Mutating a minibinder against a clostridial terminase

The starting design is a 67-residue minibinder that lays two helices against a mostly helical surface of its target, a terminase from Clostridia (possibly just one domain of it).

Target sequence: MSILKGKSKLLAYREKAEQFLKKMKTTEYDSEEALHEDLYAFVLCKYLLYGDDLGQMFSLDDLAEKSVAKTIQMTGQDAFKADSKVSCEGTTSAMNKKVLLLMALQRELGIKFRLSKTADLTDTKKLASEVYYLLTEK

Starting binder: SFSLMLYYRSNKSVRKEAKEEVKRLKKELAEGKGDPEELKEKIAYYQMIARKALMNIKRAEAKMASQ

Computed backbone of the complex, before any changes:
Amino acid sequence: MSILKGKSKLLAYREKAEQFLKKMKTTEYDSEEALHEDLYAFVLCKYLLYGDDLGQMFSLDDLAEKSVAKTIQMTGQDAFKADSKVSCEGTTSAMNKKVLLLMALQRELGIKFRLSKTADLTDTKKLASEVYYLLTEK
Amino acid sequence: SFSLMLYYRSNKSVRKEAKEEVKRLKKELAEGKGDPEELKEKIAYYQMIARKALMNIKRAEAKMASQ
């Protein structure tokens, strides 16, 4: 029962992410802020956080950490409480989510992030600014 | 154990995606698209990402086998 319910939620997140991705592929944005709205929603979907009460959380590190905890909760027991943010495995898993996010955006939007700039992409607003630049400049 | 499983699966995903990105970049380099020095730098970067992910996969497999 709960395993099937967890898989259904994962599918719903995946479908919602595809909707926001399609919107980003087909929209000519007038501003970084307009793009950020859809990009942020896309990130939340990929991170299994869409619909959660996060307040104003834009840090990619913070979002990735919440996502790791959410993933464990949805696919297992509450084991993350014992070896949470300080574990090397948990930290590496969060960093992997950031790497996978950037690679997905590159592939899906046909953009190429500059290696010198990736360290500066610390939150979704900075990410949106760079994505907007890459989509609108040659 | 779930944390270890997530670590394992995330590194498998990173390795797969990094290897696909290397393939794409090598194709662009062979076709003469873009700046060849930037492409070579990116290829080296993603090859490093894939190698690190493989090392992490092997470490995770060793831990799981010992449990």

Along the binder's first helix, Tyr7 rests on target Glu89 and Thr92, Ser10 and Asn11 hydrogen-bond to target Asn96, and Val14 and Glu17 cover target Leu100. From the second helix, Tyr46 meets target Met103 and Gln106. Nothing is measured in a laboratory: every structure and outcome is a computed prediction.

The first mutant, Tyr7 to Phe with Glu17 to Asp, is predicted to strengthen binding and becomes the incumbent, the design on which later mutations are made. Phe7 keeps its packing without the hydroxyl, and the shorter Asp17 retains a salt bridge to target Arg107. Binder Leu25 gains contact with target Lys112, but little else explains the improvement.

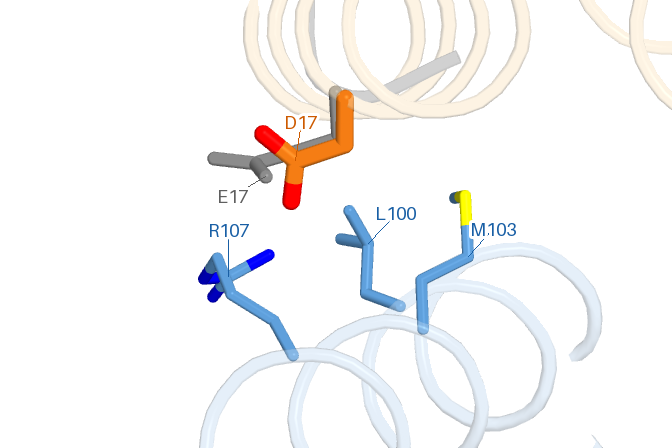
Glu17 to Asp beside target Leu100, Met103 and Arg107, with the old side chain gray, the new one orange and target residues blue. Throughout, dashed lines are the polar contacts of just the one model drawn; the text counts only contacts that most of the models share.

Ser10 to Tyr with Val14 to Thr is predicted to weaken binding greatly. Both original residues sit against target Asn96, and the mutant cannot be placed reliably. A ring may not fit at position 10, and threonine brings a hydroxyl toward the nonpolar target Leu100.

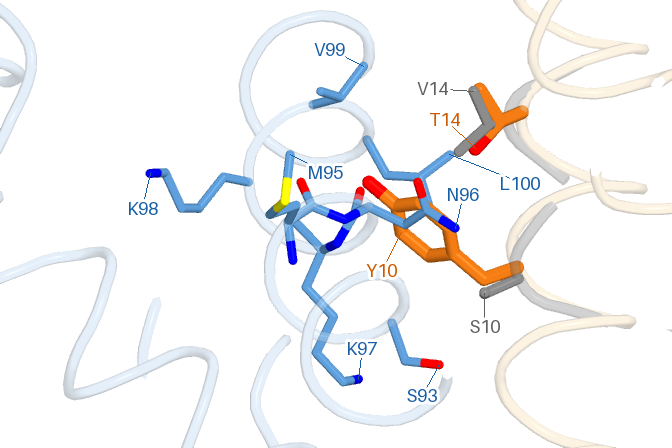
Ser10 to Tyr and Val14 to Thr, overlaid on the earlier pose near target Asn96 and Leu100.

Pairing Leu6 to Gly with Tyr46 to Asp is predicted to be very harmful. No dependable complex forms in the prediction. Glycine removes the side chain that touched target Thr71, Ile72 and Ser93 and may loosen the helix, while aspartate cannot replace a ring against target Met103.

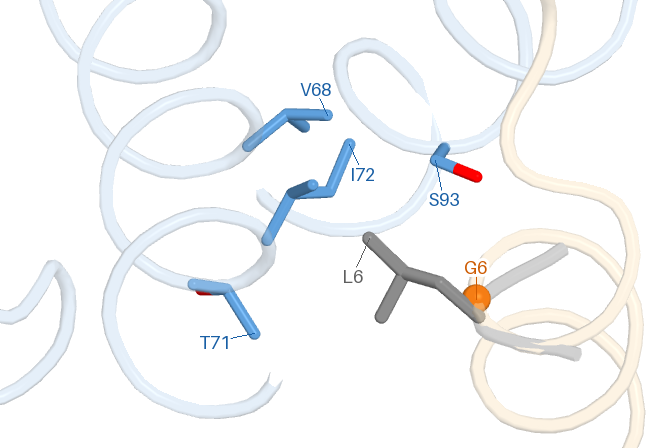
Leu6 to Gly, overlaid on the earlier pose near target Thr71, Ile72 and Ser93.

Glu41 to Asn with Tyr46 to Phe is predicted to be strongly deleterious. In the incumbent, Glu41 leans on target Leu115 and Tyr46 hydrogen-bonds to target Gln106. Losing the tyrosine hydroxyl could explain why the binder's placement becomes uncertain, but so could the change at position 41.

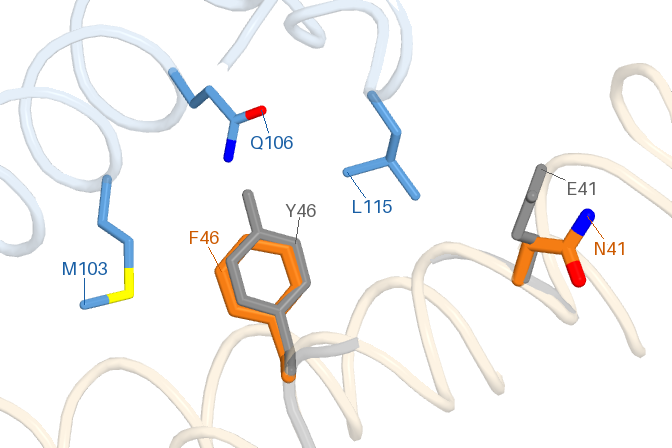
Tyr46 to Phe and Glu41 to Asn, overlaid on the earlier pose near target Met103, Gln106 and Leu115.

Asn11 to Ser with Tyr45 to His is predicted to be beneficial, and both mutations are kept. Ser11 preserves the hydrogen bond to target Asn96, and His45 still touches target Leu115. Binder Leu6 now reaches target Val68, and Phe7 gains a backbone hydrogen bond with target Ser93, so the smaller residues may let the helix settle better.

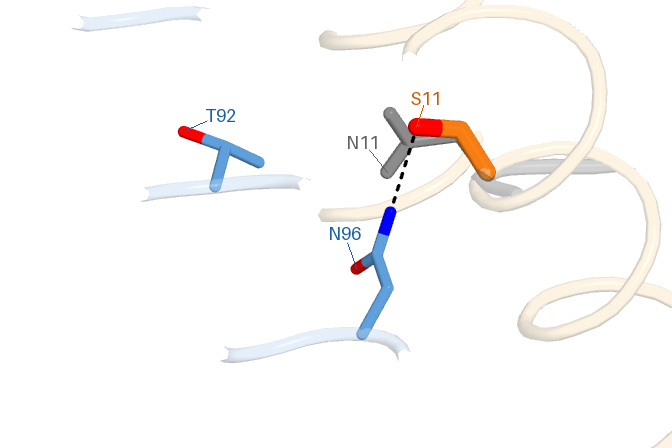
Asn11 to Ser beside target Thr92 and Asn96.

Together, Ser10 to His and Ala18 to Lys are predicted to weaken binding sharply. The binder has no well-defined position. A ring at position 10 may again crowd target Asn96, though lysine also puts a long, charged side chain where alanine only grazed target Met103.

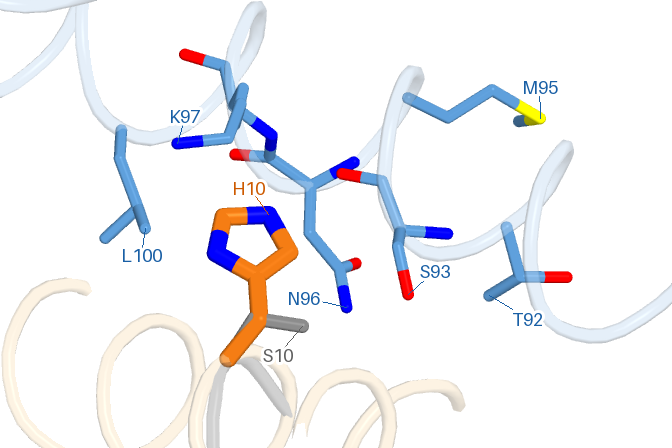
Ser10 to His, overlaid on the earlier pose near target Ser93, Asn96 and Leu100.

Reverting Phe7 to Tyr, Ser11 to Asn and Asp17 to Glu is predicted to be harmful. The side chains keep their partners, but the backbone hydrogen bond with target Ser93 disappears. Only His45 still differs from the start, so it cannot account for the whole gain so far.

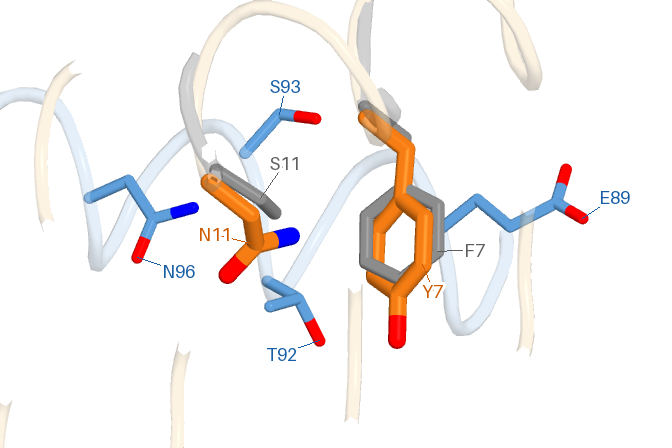
Phe7 to Tyr and Ser11 to Asn beside target Glu89, Thr92, Ser93 and Asn96.

Tyr46 to Gln with Lys63 to Ser is predicted to be highly deleterious. It removes both the ring against target Met103 and a salt bridge to target Glu89. Either loss might be why no convincing complex emerges.

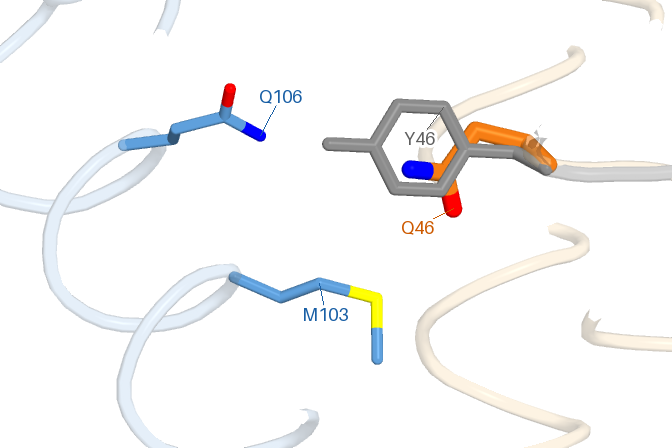
Tyr46 to Gln, overlaid on the earlier pose near target Met103 and Gln106.

A mutant carrying Phe7 to Tyr and Leu25 to Arg is predicted to bind far more weakly. Its placement is unreliable. Earlier designs dock with Tyr7, so suspicion falls on the arginine, which brings a positive charge to where leucine touched the positive target Lys112.

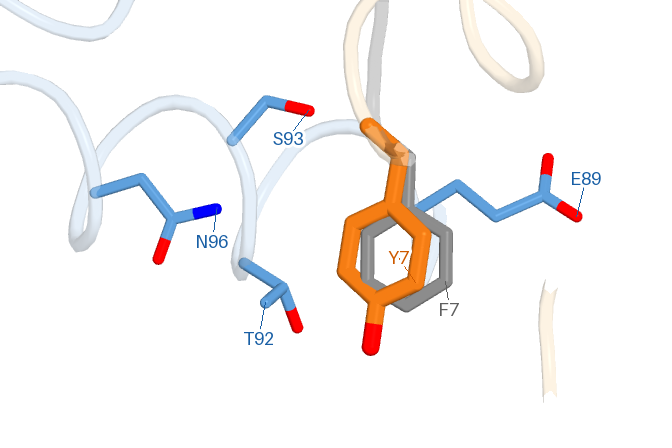
Phe7 to Tyr, overlaid on the earlier pose near target Glu89 and Thr92.

Ser3 to Asn with Glu41 to Leu is predicted to be very harmful. Ser3 only brushes the target, and leucine might be expected to suit Glu41's partner, target Leu115. The contacts do not explain why the binder loses its defined position.

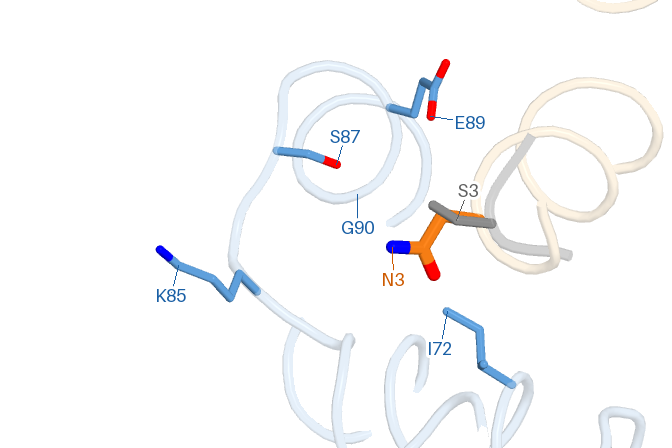
Ser3 to Asn, overlaid on the earlier pose near target Ile72, Ser87 and Glu89.

Combining Ser1 to Val, Ser11 to Tyr and Arg24 to Tyr is predicted to weaken binding severely. Although a positive charge near target Lys112 is removed, no trustworthy arrangement results. One plausible cause is that tyrosine is too large to take over Ser11's hydrogen bond to target Asn96.

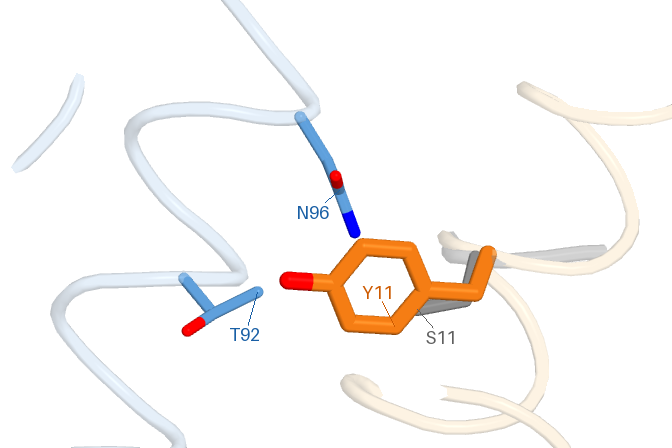
Ser11 to Tyr, overlaid on the earlier pose near target Thr92 and Asn96.

Val14 to Ile, Leu25 to Thr and Lys63 to Arg are jointly predicted to be strongly deleterious. The originals contact target Asn96 and Leu100, Lys112, and Glu89, respectively. Space at position 14 may be tight, or threonine may offer too little nonpolar surface, but without a credible structure the cause stays open.

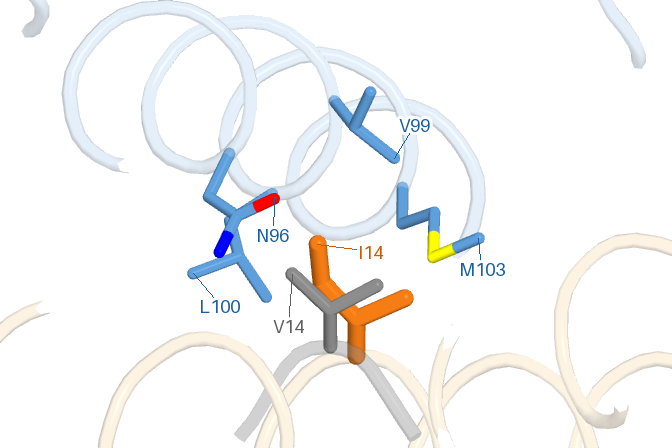
Val14 to Ile beside target Asn96, Val99, Leu100 and Met103.

Phe2 to Pro with Leu6 to His is predicted to be neutral, so the incumbent stays. Proline gives up packing against target Thr75, Gly76 and Phe80, while histidine keeps target Val68, Thr71 and Ile72 as partners. This end of the helix appears forgiving.

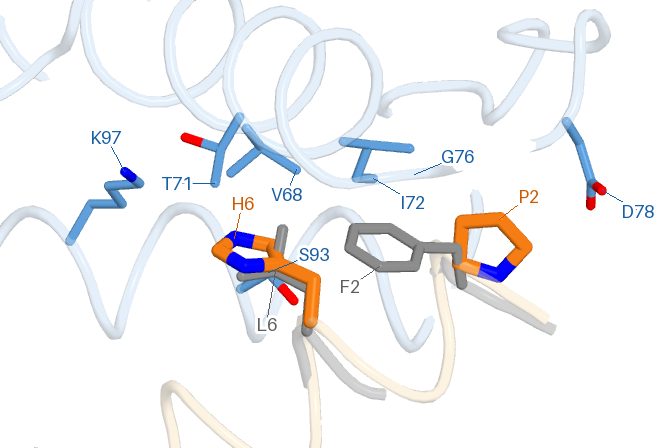
Leu6 to His and Phe2 to Pro beside target Val68, Thr71, Ile72 and Gly76.

The combination of Ser10 to Thr, Ser13 to Gln and Leu25 to Phe is predicted to be helpful and becomes the incumbent. Thr10 adds only a methyl group and keeps the hydrogen bond to target Asn96, and Gln13 stays on target Leu100. The broader Phe25 spans target Gln106 as well as Lys112. Binder Glu21 and Lys42 gain packing against target Met103 and Lys112, respectively. Fuller packing may explain the gain, though no single mutation can be credited.

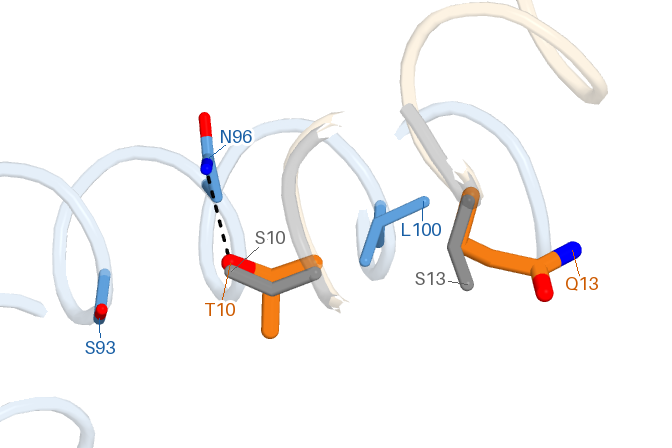
Ser10 to Thr and Ser13 to Gln beside target Ser93, Asn96 and Leu100.

Phe2 to Ser, Phe7 to Gln and Ala18 to Val are predicted to be harmless overall, but are not kept. Gln7 holds the same partners as the ring, Ser2 only skims the target, and Val18 settles against target Met103 while binder Tyr46 loses that contact. Gains and losses may cancel.

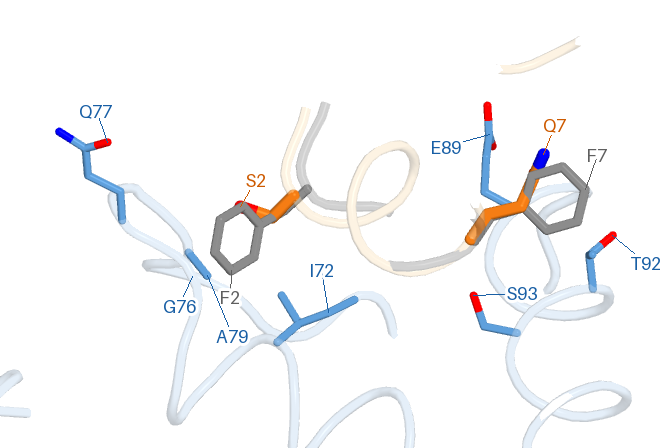
Phe7 to Gln and Phe2 to Ser beside target Gln77, Glu89, Thr92 and Ser93.

Phe2 to Tyr, Phe7 to Ala and Val14 to Phe are predicted to weaken binding greatly. The mutant finds no reliable seat. Since positions 2 and 7 accept other residues, the likeliest cause is a bulky ring where valine fitted against target Asn96 and Leu100.

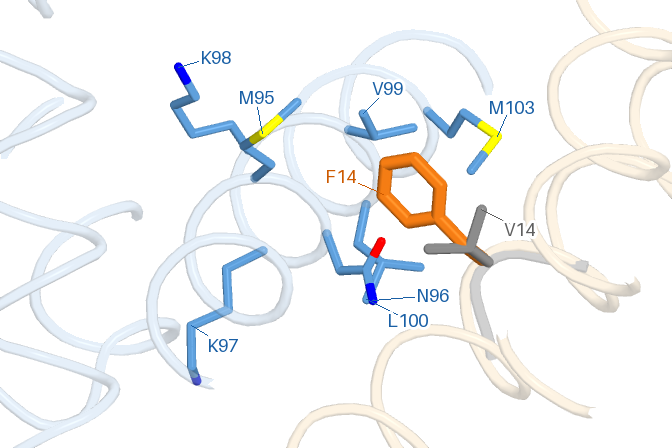
Val14 to Phe, overlaid on the earlier pose near target Asn96, Val99 and Leu100.

With Ser3 to Tyr and Phe7 to Ser, predicted binding is about unchanged, and the incumbent stands. Ser7 loses target Thr92 but keeps the backbone hydrogen bond. New packing by Tyr3 against target Val68, Ile72 and Gly90 may compensate.

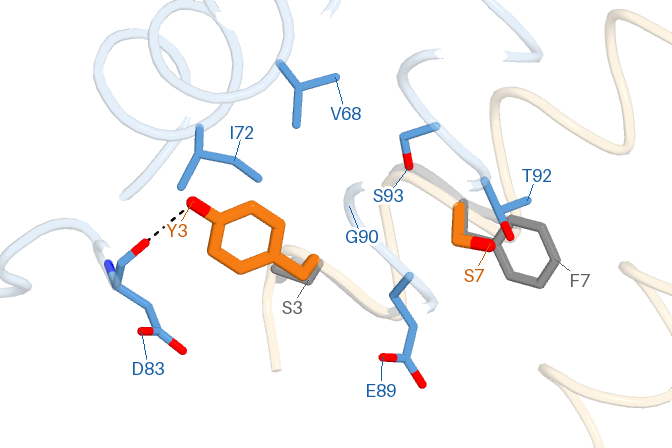
Ser3 to Tyr and Phe7 to Ser beside target Val68, Ile72, Glu89 and Thr92.

Phe7 to Tyr with Glu21 to Leu is predicted to be neutral and is not adopted. Tyr7 here retains the backbone hydrogen bond with target Ser93. Leu21 trades a hydrogen bond to target Gln106 for packing, while binder Arg24 gains hydrogen bonds to the backbone of target Gln106 and Ile111, perhaps offsetting the loss.

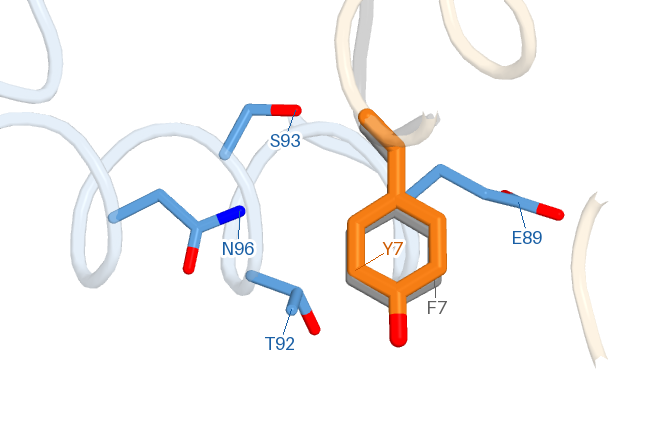
Phe7 to Tyr beside target Glu89, Thr92 and Ser93.

Val14 to Asn with Lys42 to Glu is predicted to be very harmful. The modelled complex becomes uncertain. Asparagine puts a polar amide against target Leu100, and glutamate lacks the amine with which lysine can hydrogen-bond to the backbone of target Phe113; either could be responsible.

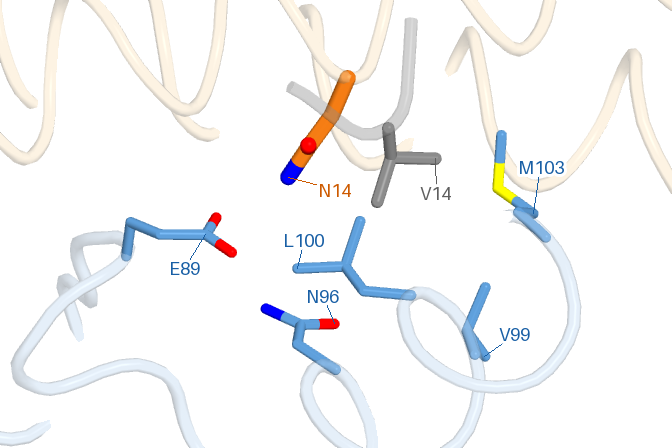
Val14 to Asn beside target Asn96, Val99 and Leu100.

The best design carries Tyr7 to Phe, Ser10 to Thr, Asn11 to Ser, Ser13 to Gln, Glu17 to Asp, Leu25 to Phe and Tyr45 to His. Its interface is modelled with confidence, and it is predicted to bind far better than the start.

Final binder: SFSLMLFYRTSKQVRKDAKEEVKRFKKELAEGKGDPEELKEKIAHYQMIARKALMNIKRAEAKMASQ

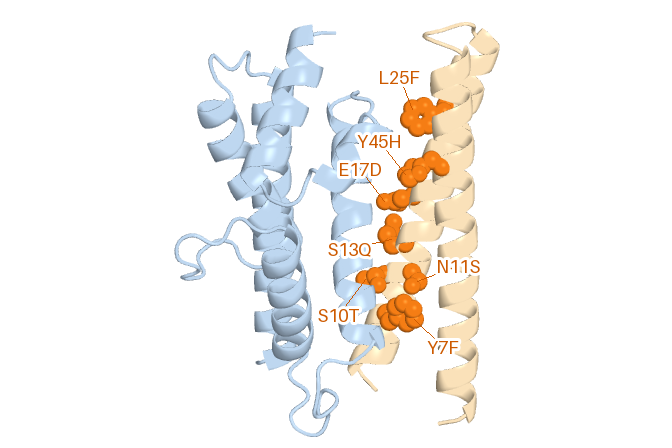
The final complex, with the target pale blue, the binder pale orange and side chains that differ from the start as orange spheres.

Against this target, the predictions favor compact residues around target Asn96 and Leu100: small hydroxyl side chains at binder positions 10 and 11, and valine at 14. Farther along, they favor an acid at 17 facing target Arg107, a large nonpolar residue at 25 beside target Lys112, and tyrosine at 46 against target Met103 and Gln106. Binder Glu41, Lys42 and Lys63 are best retained, though, like Val14 and Tyr46, they are only ever changed alongside other residues. Positions 2 and 7 allow considerable variety. The predictions argue against rings at 10, 11 or 14, polar residues at 14, glycine at 6 and a positive charge at 25.